Side-chain changes in a minibinder against an archaeal MobA-like protein

The target was an archaeal MobA-like NTP transferase domain-containing protein, and the sequence used may be just one domain of it.

Target sequence: MRTLLLAGGKSSRMGKDKAMIEVDGECCISRVVNALYSSNEKPVRIAVSNTECIKKYNEVIDSKINIEWVVDKNQYAGPIESITENLEDPEFLKEDFIQLSTVDVPWVTNDFFNCLKSSIKKEDDVLIPTDGENIHPLLSLIRPEVVLNKLKEGSKKPLSIQFCEINYSLYQEDLKILKNVNYPQDLE

The site was a patch of loops and adjoining helices, approached by a 66-residue minibinder through two helices and the long loop between them.

Starting binder: QRPLSAEVSERILRLQEEATEEILRENGLDPFGDDINYIPWSPPLVEKIMAALRRIAEEIEREEAQ

Folding the sequences together gives this model.
């Protein structure tokens, strides 16, 4: 199974990079990569805004973890464009499911991602995590061919809505696991 | 059910986009904001939008079936 970690947002340019915010002495991107990593799976692909981000992020990620770096074709175009161009890759299209992720969820665990994999059904095209208060489409398991076809329709509707327009299910998880960190203050 | 013409499909999508934008603005969100696709969404907001999208599609499809 392949994983696409979206790390190309504007925060990577504009000063305080969310990926580099430390939680208990470890950067968010490192915590998320550790949770995604499995020695039995293909490399996590990390989509970044520029090549300078590769150097910065690689310094904080465990050197034993094999990462496949890609630079977003159109810088800061948003997650729909980044997902679309990566799903056009045959290495992603051939998979039954793709794991999406972002950097701003530093409390996700390997167990959370494993539970998603065991919970998705054959009839699902997207499995979307929820903490009961919010849905998290950028942490979804997705069927690559169906999602690619949906996103290529060129709709201006937000990603959350486009995912809910195909066969989707929700996966309930604890609020503390899915908490977003956008600023250092969110840790206080 | 029969495939809709390209013109009817485009009309549905356009109306659905307009309804989505209106509901987001009513809920204090910028439909074209830099972070609209990064932020988490409440299930009630999703349900409100999805209900509007279904209503639009059903009404237009009903009109075209007559």
């Amino acid at each position: 199974m392949r994983t696409l970690l979206l790390a190309g947002g504007k925060s990577s340019r504009m000063g305080k990079d969310k990926a580099m915010i430390e939680v208990d002495g470890e950067c968010c991107i490192s915590r998320v990569v550790n949770a995604l990593y499995s020695s039995n799976e293909k490399p996590v692909r990390i989509a970044v805004s520029n090549t300078e981000c590769i150097k910065k992020y690689n310094e904080v990620i465990d050197s034993k973890i094999n990462i496949e770096w890609v630079v977003d074709k159109n810088q800061y175009a948003g997650p729909i464009e980044s997902i679309t161009e990566n799903l056009e890759d045959p290495e992603f299209l051939k998979e039954d499911f793709i794991q999406l992720s972002t950097v701003d969820v530093p409390w996700v665990t390997n167990d959370f991602f494993n539970c998603l994999k065991s919970s998705i059904k054959k009839e699902d095209d997207v499995l979307i995590p929820t903490d009961g208060e919010n849905i998290h489409p950028l942490l979804s398991l997705i069927r690559p061919e169906v999602v690619l076809n949906k996103l290529k329709e060129g709709s201006k509707k937000p990603l959350s809505i486009q995912f809910c327009e195909i066969n989707y299910s929700l996966y309930q998880e604890d609020l503390k696991i899915l908490k977003n960190v956008n600023y250092p203050q969110d840790l206080e | 059910q029969r495939p809709l013409s390209a013109e009817v499909s485009e009309r549905i999508l356009r109306l659905q986009e307009e309804a989505t934008e209106e509901i987001l603005r009513e809920n204090g969100l910028d439909p074209f904001g830099d972070d609209i696709n990064y932020i988490p969404w409440s299930p009630p907001l999703v349900e409100k939008i999805m209900a509007a999208l279904r209503r639009i599609a059903e009404e237009i499809e009903r009109e075209e079936a007559q």

On the target, the site included the stretch from K156 to E165, a loop around N134 to H136, and residues K10, P79, I80, L138 and N180. All structures and binding outcomes here were predicted by computer, and none was measured. Each variant made one change to the current lead, meaning the best design up to that point, and a change was carried forward only where stated.

1. I49→M changed a residue in the binder's second helix that rested against target I161. The variant ranked far worse than the starting design. Methionine still reached I161, while binder L53 gained contact with target K157 and binder P43 lost contact with target N134. A branched, fairly rigid isoleucine may have set the position of this helix better than a flexible methionine could, although the contacts alone did not explain so large a drop.

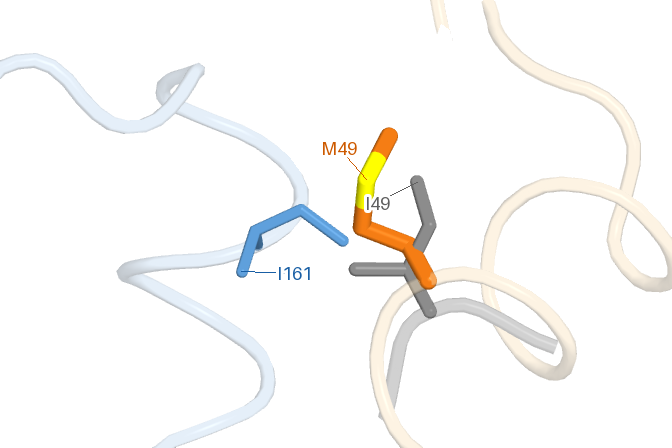
Binder change I49→M beside target I161, with the old side chain in gray, the new one in orange and the target residue in blue. These views use one predicted model apiece and draw its polar contacts as dashes; a bond that most other predictions lack is treated as absent in the text.

2. L24→M replaced a leucine in the binder's first helix that lay against target P158. The change was predicted to be harmless but no help, so the starting design remained the current lead. Methionine kept the contact with P158, and elsewhere binder D34 lost its close packing with target K10. The proline ring offers a nonpolar surface, which either hydrophobic side chain could apparently cover.

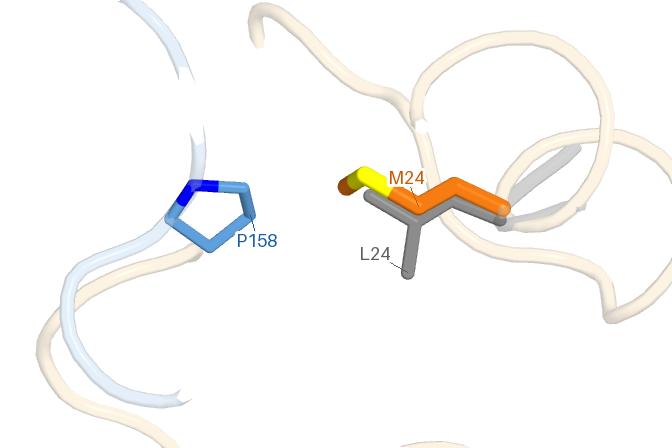
Binder change L24→M, shown with target P158.

3. P40→D altered the binder's loop where proline touched target N134, H136 and N180. This variant came out behind in the prediction. Aspartate stayed against N134 and H136 and formed hydrogen bonds to H136 and N180, and binder W41 gained one to target S160. New hydrogen bonds need not be a net gain: these probably failed to repay the cost of stripping water from a carboxylate and giving up proline's restraint on the backbone.

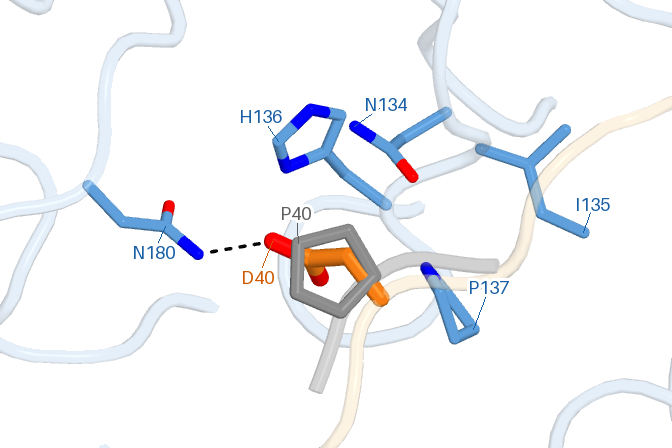
Binder change P40→D among target N134, I135, H136, P137 and N180.

4. Q16→M exchanged a glutamine in the binder's first helix that was hydrogen-bonded to target K157. Predicted affinity was much lower. Methionine only grazed target K157 and E165. It is similar in length to glutamine but has no amide, so the likely problem was the loss of a polar partner for the lysine, leaving a nonpolar group beside charged residues.

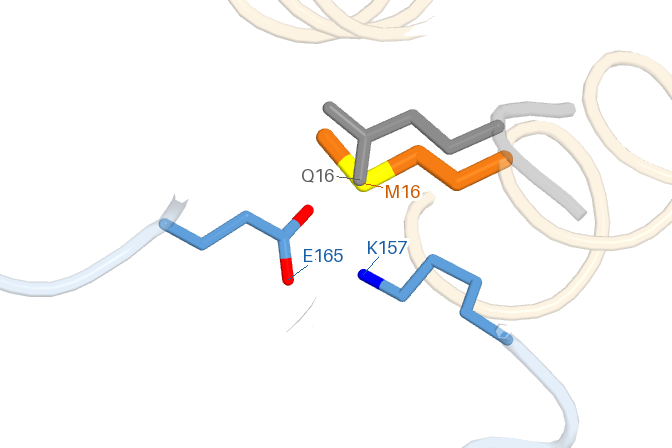
Binder change Q16→M near target K157 and E165.

5. W41→F changed a binder loop residue whose ring sat against target P158, S160 and I161, and whose backbone was hydrogen-bonded to that of target I135. The variant ranked far better and became the current lead. Phenylalanine preserved all of those interactions. Binder T20 gained contact with target K157, while binder P40 and M50 lost contact with target N180 and I161, respectively. The smaller ring may have fitted this surface more comfortably and let the first helix settle closer, though the contacts gave no clear account of the size of the gain.

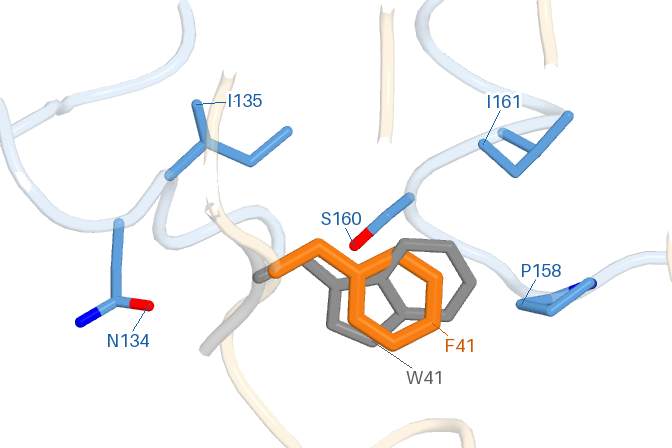
Binder change W41→F with target N134, I135, P158, S160 and I161.

6. M50→R replaced a methionine in the binder's second helix that leaned on target C164 and E165. Against the current lead, now carrying F41, it was predicted to be very harmful. Arginine made a hydrogen bond to the backbone of C164 and reached target Y168, but the original packing disappeared, as did the contact between binder L53 and target E165. No salt bridge to E165 formed. It seems that a snug nonpolar fit was worth more here than a positive charge near an acid.

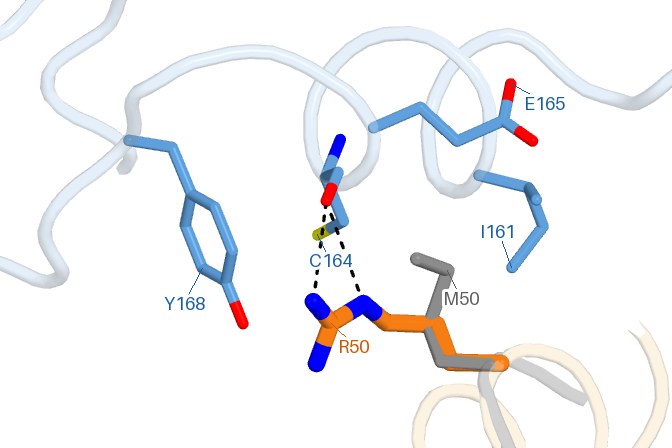
Binder change M50→R alongside target I161, C164, E165 and Y168.

7. D34→E lengthened an acidic residue in the binder's loop that touched target K10 and formed a salt bridge with it. Predicted affinity was essentially unchanged, and aspartate stayed. Glutamate kept both the contact and the salt bridge, presumably because a flexible lysine could accommodate the extra methylene group.

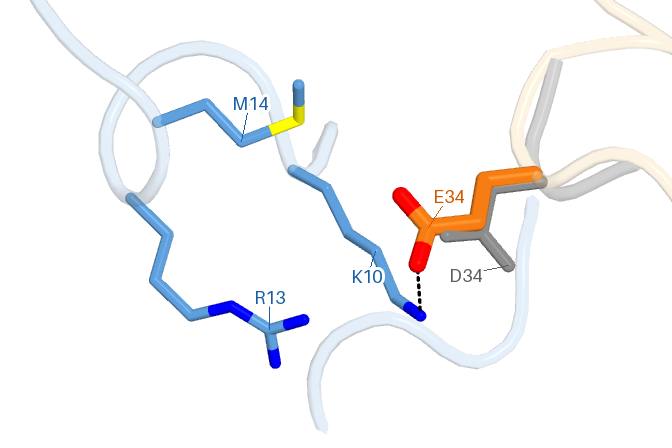
Binder change D34→E near target K10, R13 and M14.

8. D34→P put a rigid, uncharged residue in place of the same binder aspartate, the partner of target K10. The variant came out level with the current lead in the prediction and was not kept. Proline made no lasting contact with the target. The salt bridge therefore appeared to contribute little, as is common for ion pairs that must compete with water, although loop stiffening could have offset its loss.

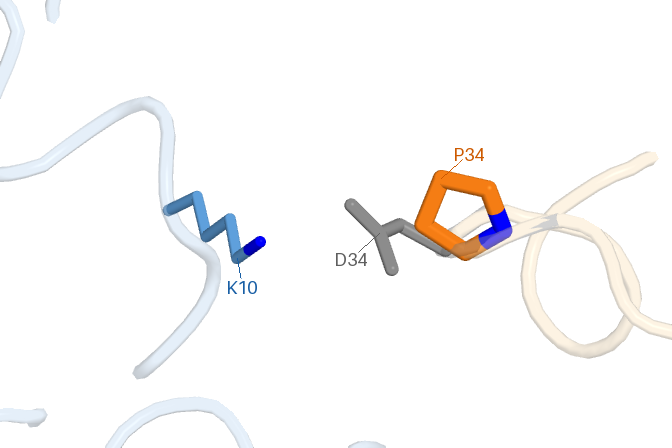
Binder change D34→P, shown with target K10.

9. I36→A shortened a binder loop side chain that lay against target P158. It ranked far worse. Alanine hardly reached the proline, and neighbouring binder N37 lost its packing against target L159, while binder L13 picked up a contact with target S155. The bulk of isoleucine probably both covered P158 and helped hold the next loop residue in place.

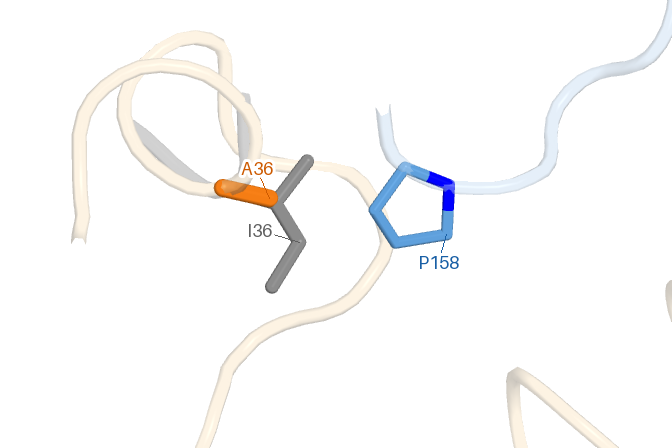
Binder change I36→A beside target P158.

10. S42→P changed the binder loop residue just before the second helix, which only brushed target E133 and N134. The prediction treated it as harmless, with no gain to carry forward. Proline made the same glancing approach to those residues. The backbone there evidently tolerated a ring, and neither side chain seemed to offer the target much.

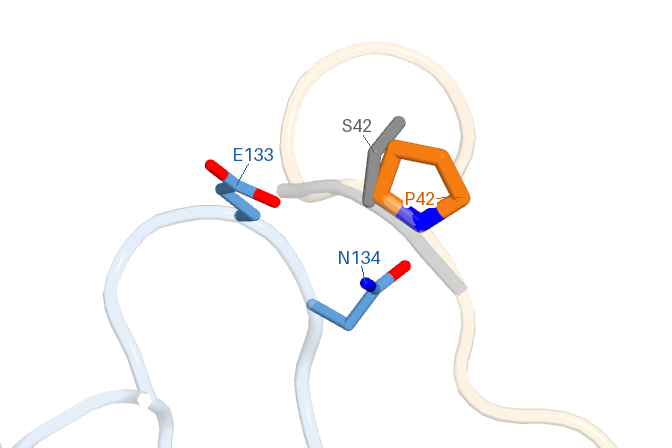
Binder change S42→P next to target E133 and N134.

11. D34→Y placed an aromatic ring at the binder position that formed the salt bridge with target K10. This variant ranked about the same as the current lead, which kept its aspartate. Tyrosine lay against target K10 and Y76 and hydrogen-bonded to the K10 backbone. With acidic, cyclic and aromatic residues all faring alike, position 34 looked permissive, whatever contacts it displayed.

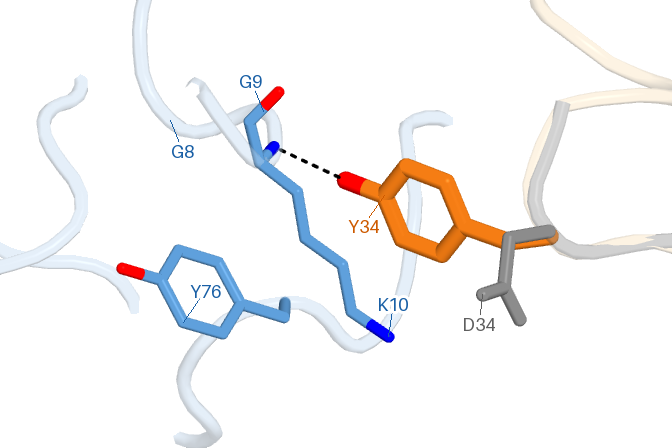
Binder change D34→Y with target G8, G9, K10 and Y76.

12. L24→K introduced a positive charge where the binder's first helix met target P158. The variant came out far behind in the prediction. Lysine found no stable contact, binder E17 lost its hydrogen bond and packing with target K156, and binder T20 lost contact with target K157. Binder Y38 gained a contact with target G9. Since methionine had been tolerated here, the position probably needed a hydrophobic residue, and a positive charge near this lysine-bearing target loop may have displaced the helix.

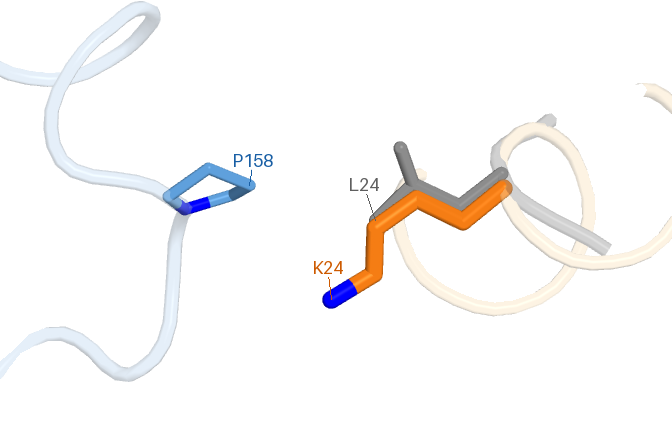
Binder change L24→K, shown with target P158.

13. Y38→K replaced a binder loop tyrosine that rested on target P79 and L138. Predicted affinity was lower. Lysine still touched both and added a salt bridge to target D104, but it also came close to the positive charge of target K18. That repulsion, along with the loss of a broad ring against nonpolar residues, plausibly outweighed the new ion pair.

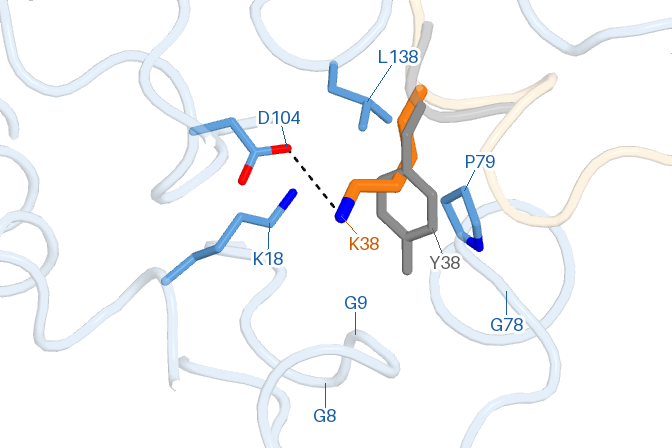
Binder change Y38→K among target residues including K18, P79, D104 and L138.

14. I39→M altered a binder loop residue with only a marginal contact to target S160. The ranking hardly moved, and isoleucine was retained. Methionine was just as loosely associated with S160, suggesting that this side chain lay outside the working interface.

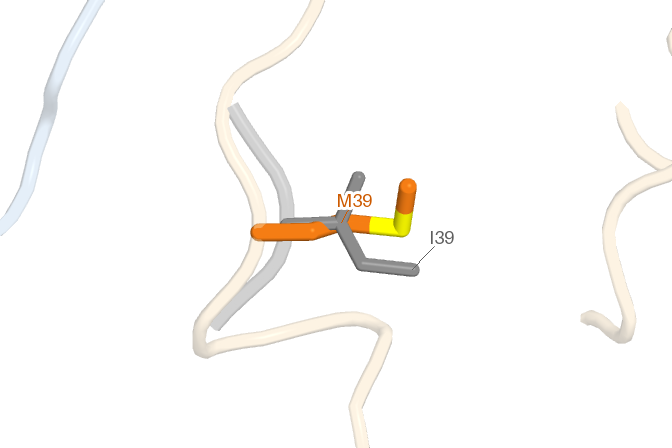
Binder change I39→M, with no target residue close enough to be drawn.

15. P40→I swapped the binder proline that, in the current lead, touched target N134 and H136. The change was predicted to be strongly harmful. Isoleucine kept those contacts and also reached target I135, so lost contact was not the explanation. With both a charged and a hydrophobic replacement falling behind, the likeliest reading was that proline shaped the loop, right beside the backbone hydrogen bond from binder F41 to target I135.

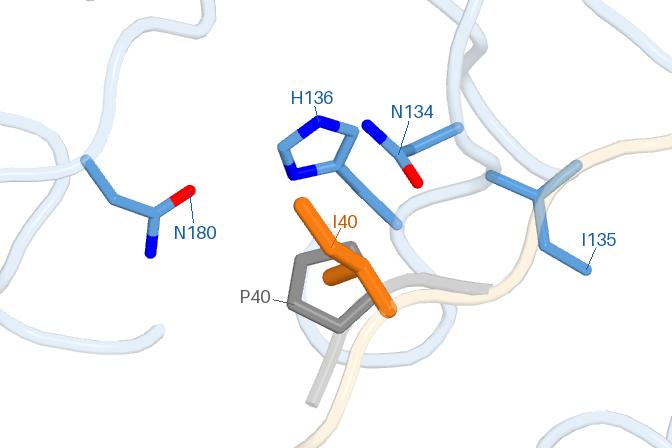
Binder change P40→I with target N134, I135, H136 and N180.

16. R54→H changed a residue in the binder's second helix that had no persistent contact with the target. Predicted affinity stayed about the same, and the change was not adopted. Histidine did not engage the target either, consistent with a position away from the binding surface.

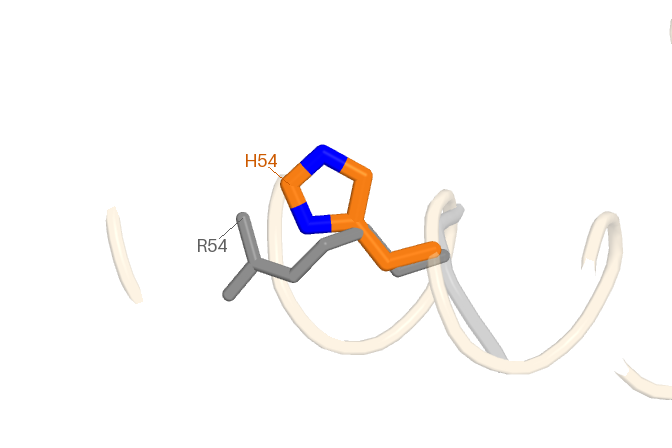
Binder change R54→H, with no target residue near enough to show.

17. N37→V replaced a binder loop asparagine that nestled against target P79, I80 and L159 and hydrogen-bonded to the L159 backbone. The variant ranked far worse. Valine kept P79 and I80 but lost L159 altogether, and binder Y38 came away from target P79. Although the surrounding side chains were hydrophobic, the target's backbone offered a polar partner that a valine side chain cannot satisfy. That hydrogen bond probably anchored this part of the loop.

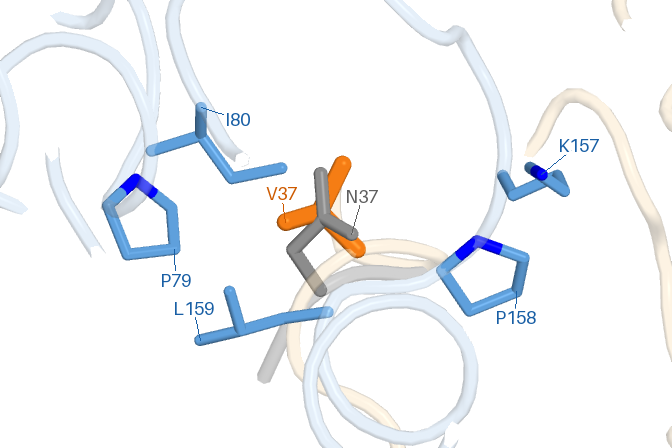
Binder change N37→V among target P79, I80, K157, P158 and L159.

18. P43→I changed the proline at the start of the binder's second helix, which touched target N134. The variant came out ahead in the prediction and became the current lead. Isoleucine lay against target E133 and formed a backbone-to-backbone hydrogen bond with it, while the backbone of binder S42 gained a hydrogen bond to target N134. Proline has no backbone NH, so replacing it may have freed this segment to pair with the target loop. How much the isoleucine side chain itself added was unclear, as no other replacement was tried there.

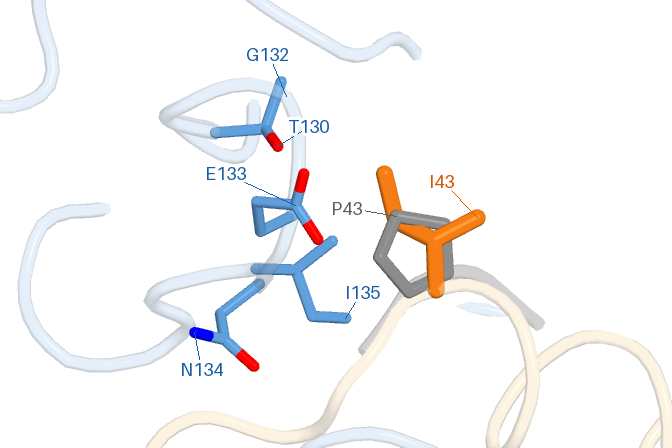
Binder change P43→I beside target T130, G132, E133, N134 and I135.

The best design overall carried W41→F and P43→I. It ranked far better than the starting design, and its interface was predicted with confidence.

Final binder: QRPLSAEVSERILRLQEEATEEILRENGLDPFGDDINYIPFSIPLVEKIMAALRRIAEEIEREEAQ

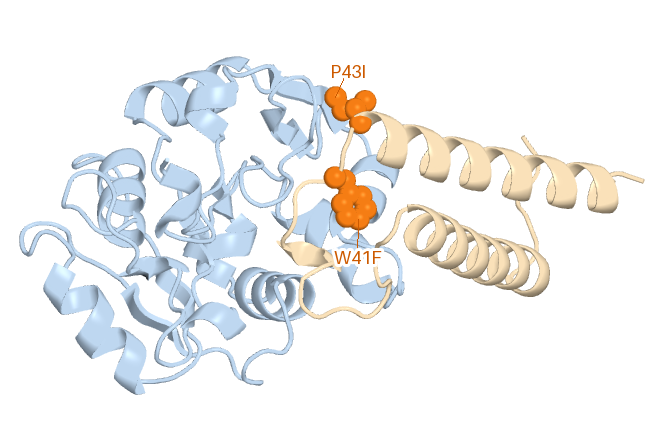
The whole final complex, with the target in pale blue, the binder in pale orange and the side chains that differ from the start as orange spheres.

The predictions favored a binder that covered target P158 and I161 with well-fitted nonpolar side chains. On the binder, that meant phenylalanine over tryptophan at 41, isoleucine at 36 and 49, and leucine or methionine at 24, with methionine at 50 against target C164 and E165. Tyrosine at binder 38 suited the patch formed by target P79 and L138.

The favored polar interactions largely involved backbone atoms: binder N37 with target L159, binder F41 with target I135, and binder S42 and I43 with target N134 and E133. Proline was preferred at binder 40, whereas 43 did better with isoleucine and its free backbone NH. Glutamine was much preferred to methionine at binder 16 in the starting design, although its hydrogen bond to target K157 was not among the final contacts.

Binder positions 34, 39, 42 and 54 tolerated the changes tried without benefiting. The predictions argued against putting charges at binder 24, 38, 40 or 50, shrinking I36, exchanging I49 for methionine, and trading Q16, N37 or P40 for the hydrophobic residues tried. An added hydrogen bond or salt bridge did not rescue a change that appeared to disturb nonpolar packing or the shape of the loop.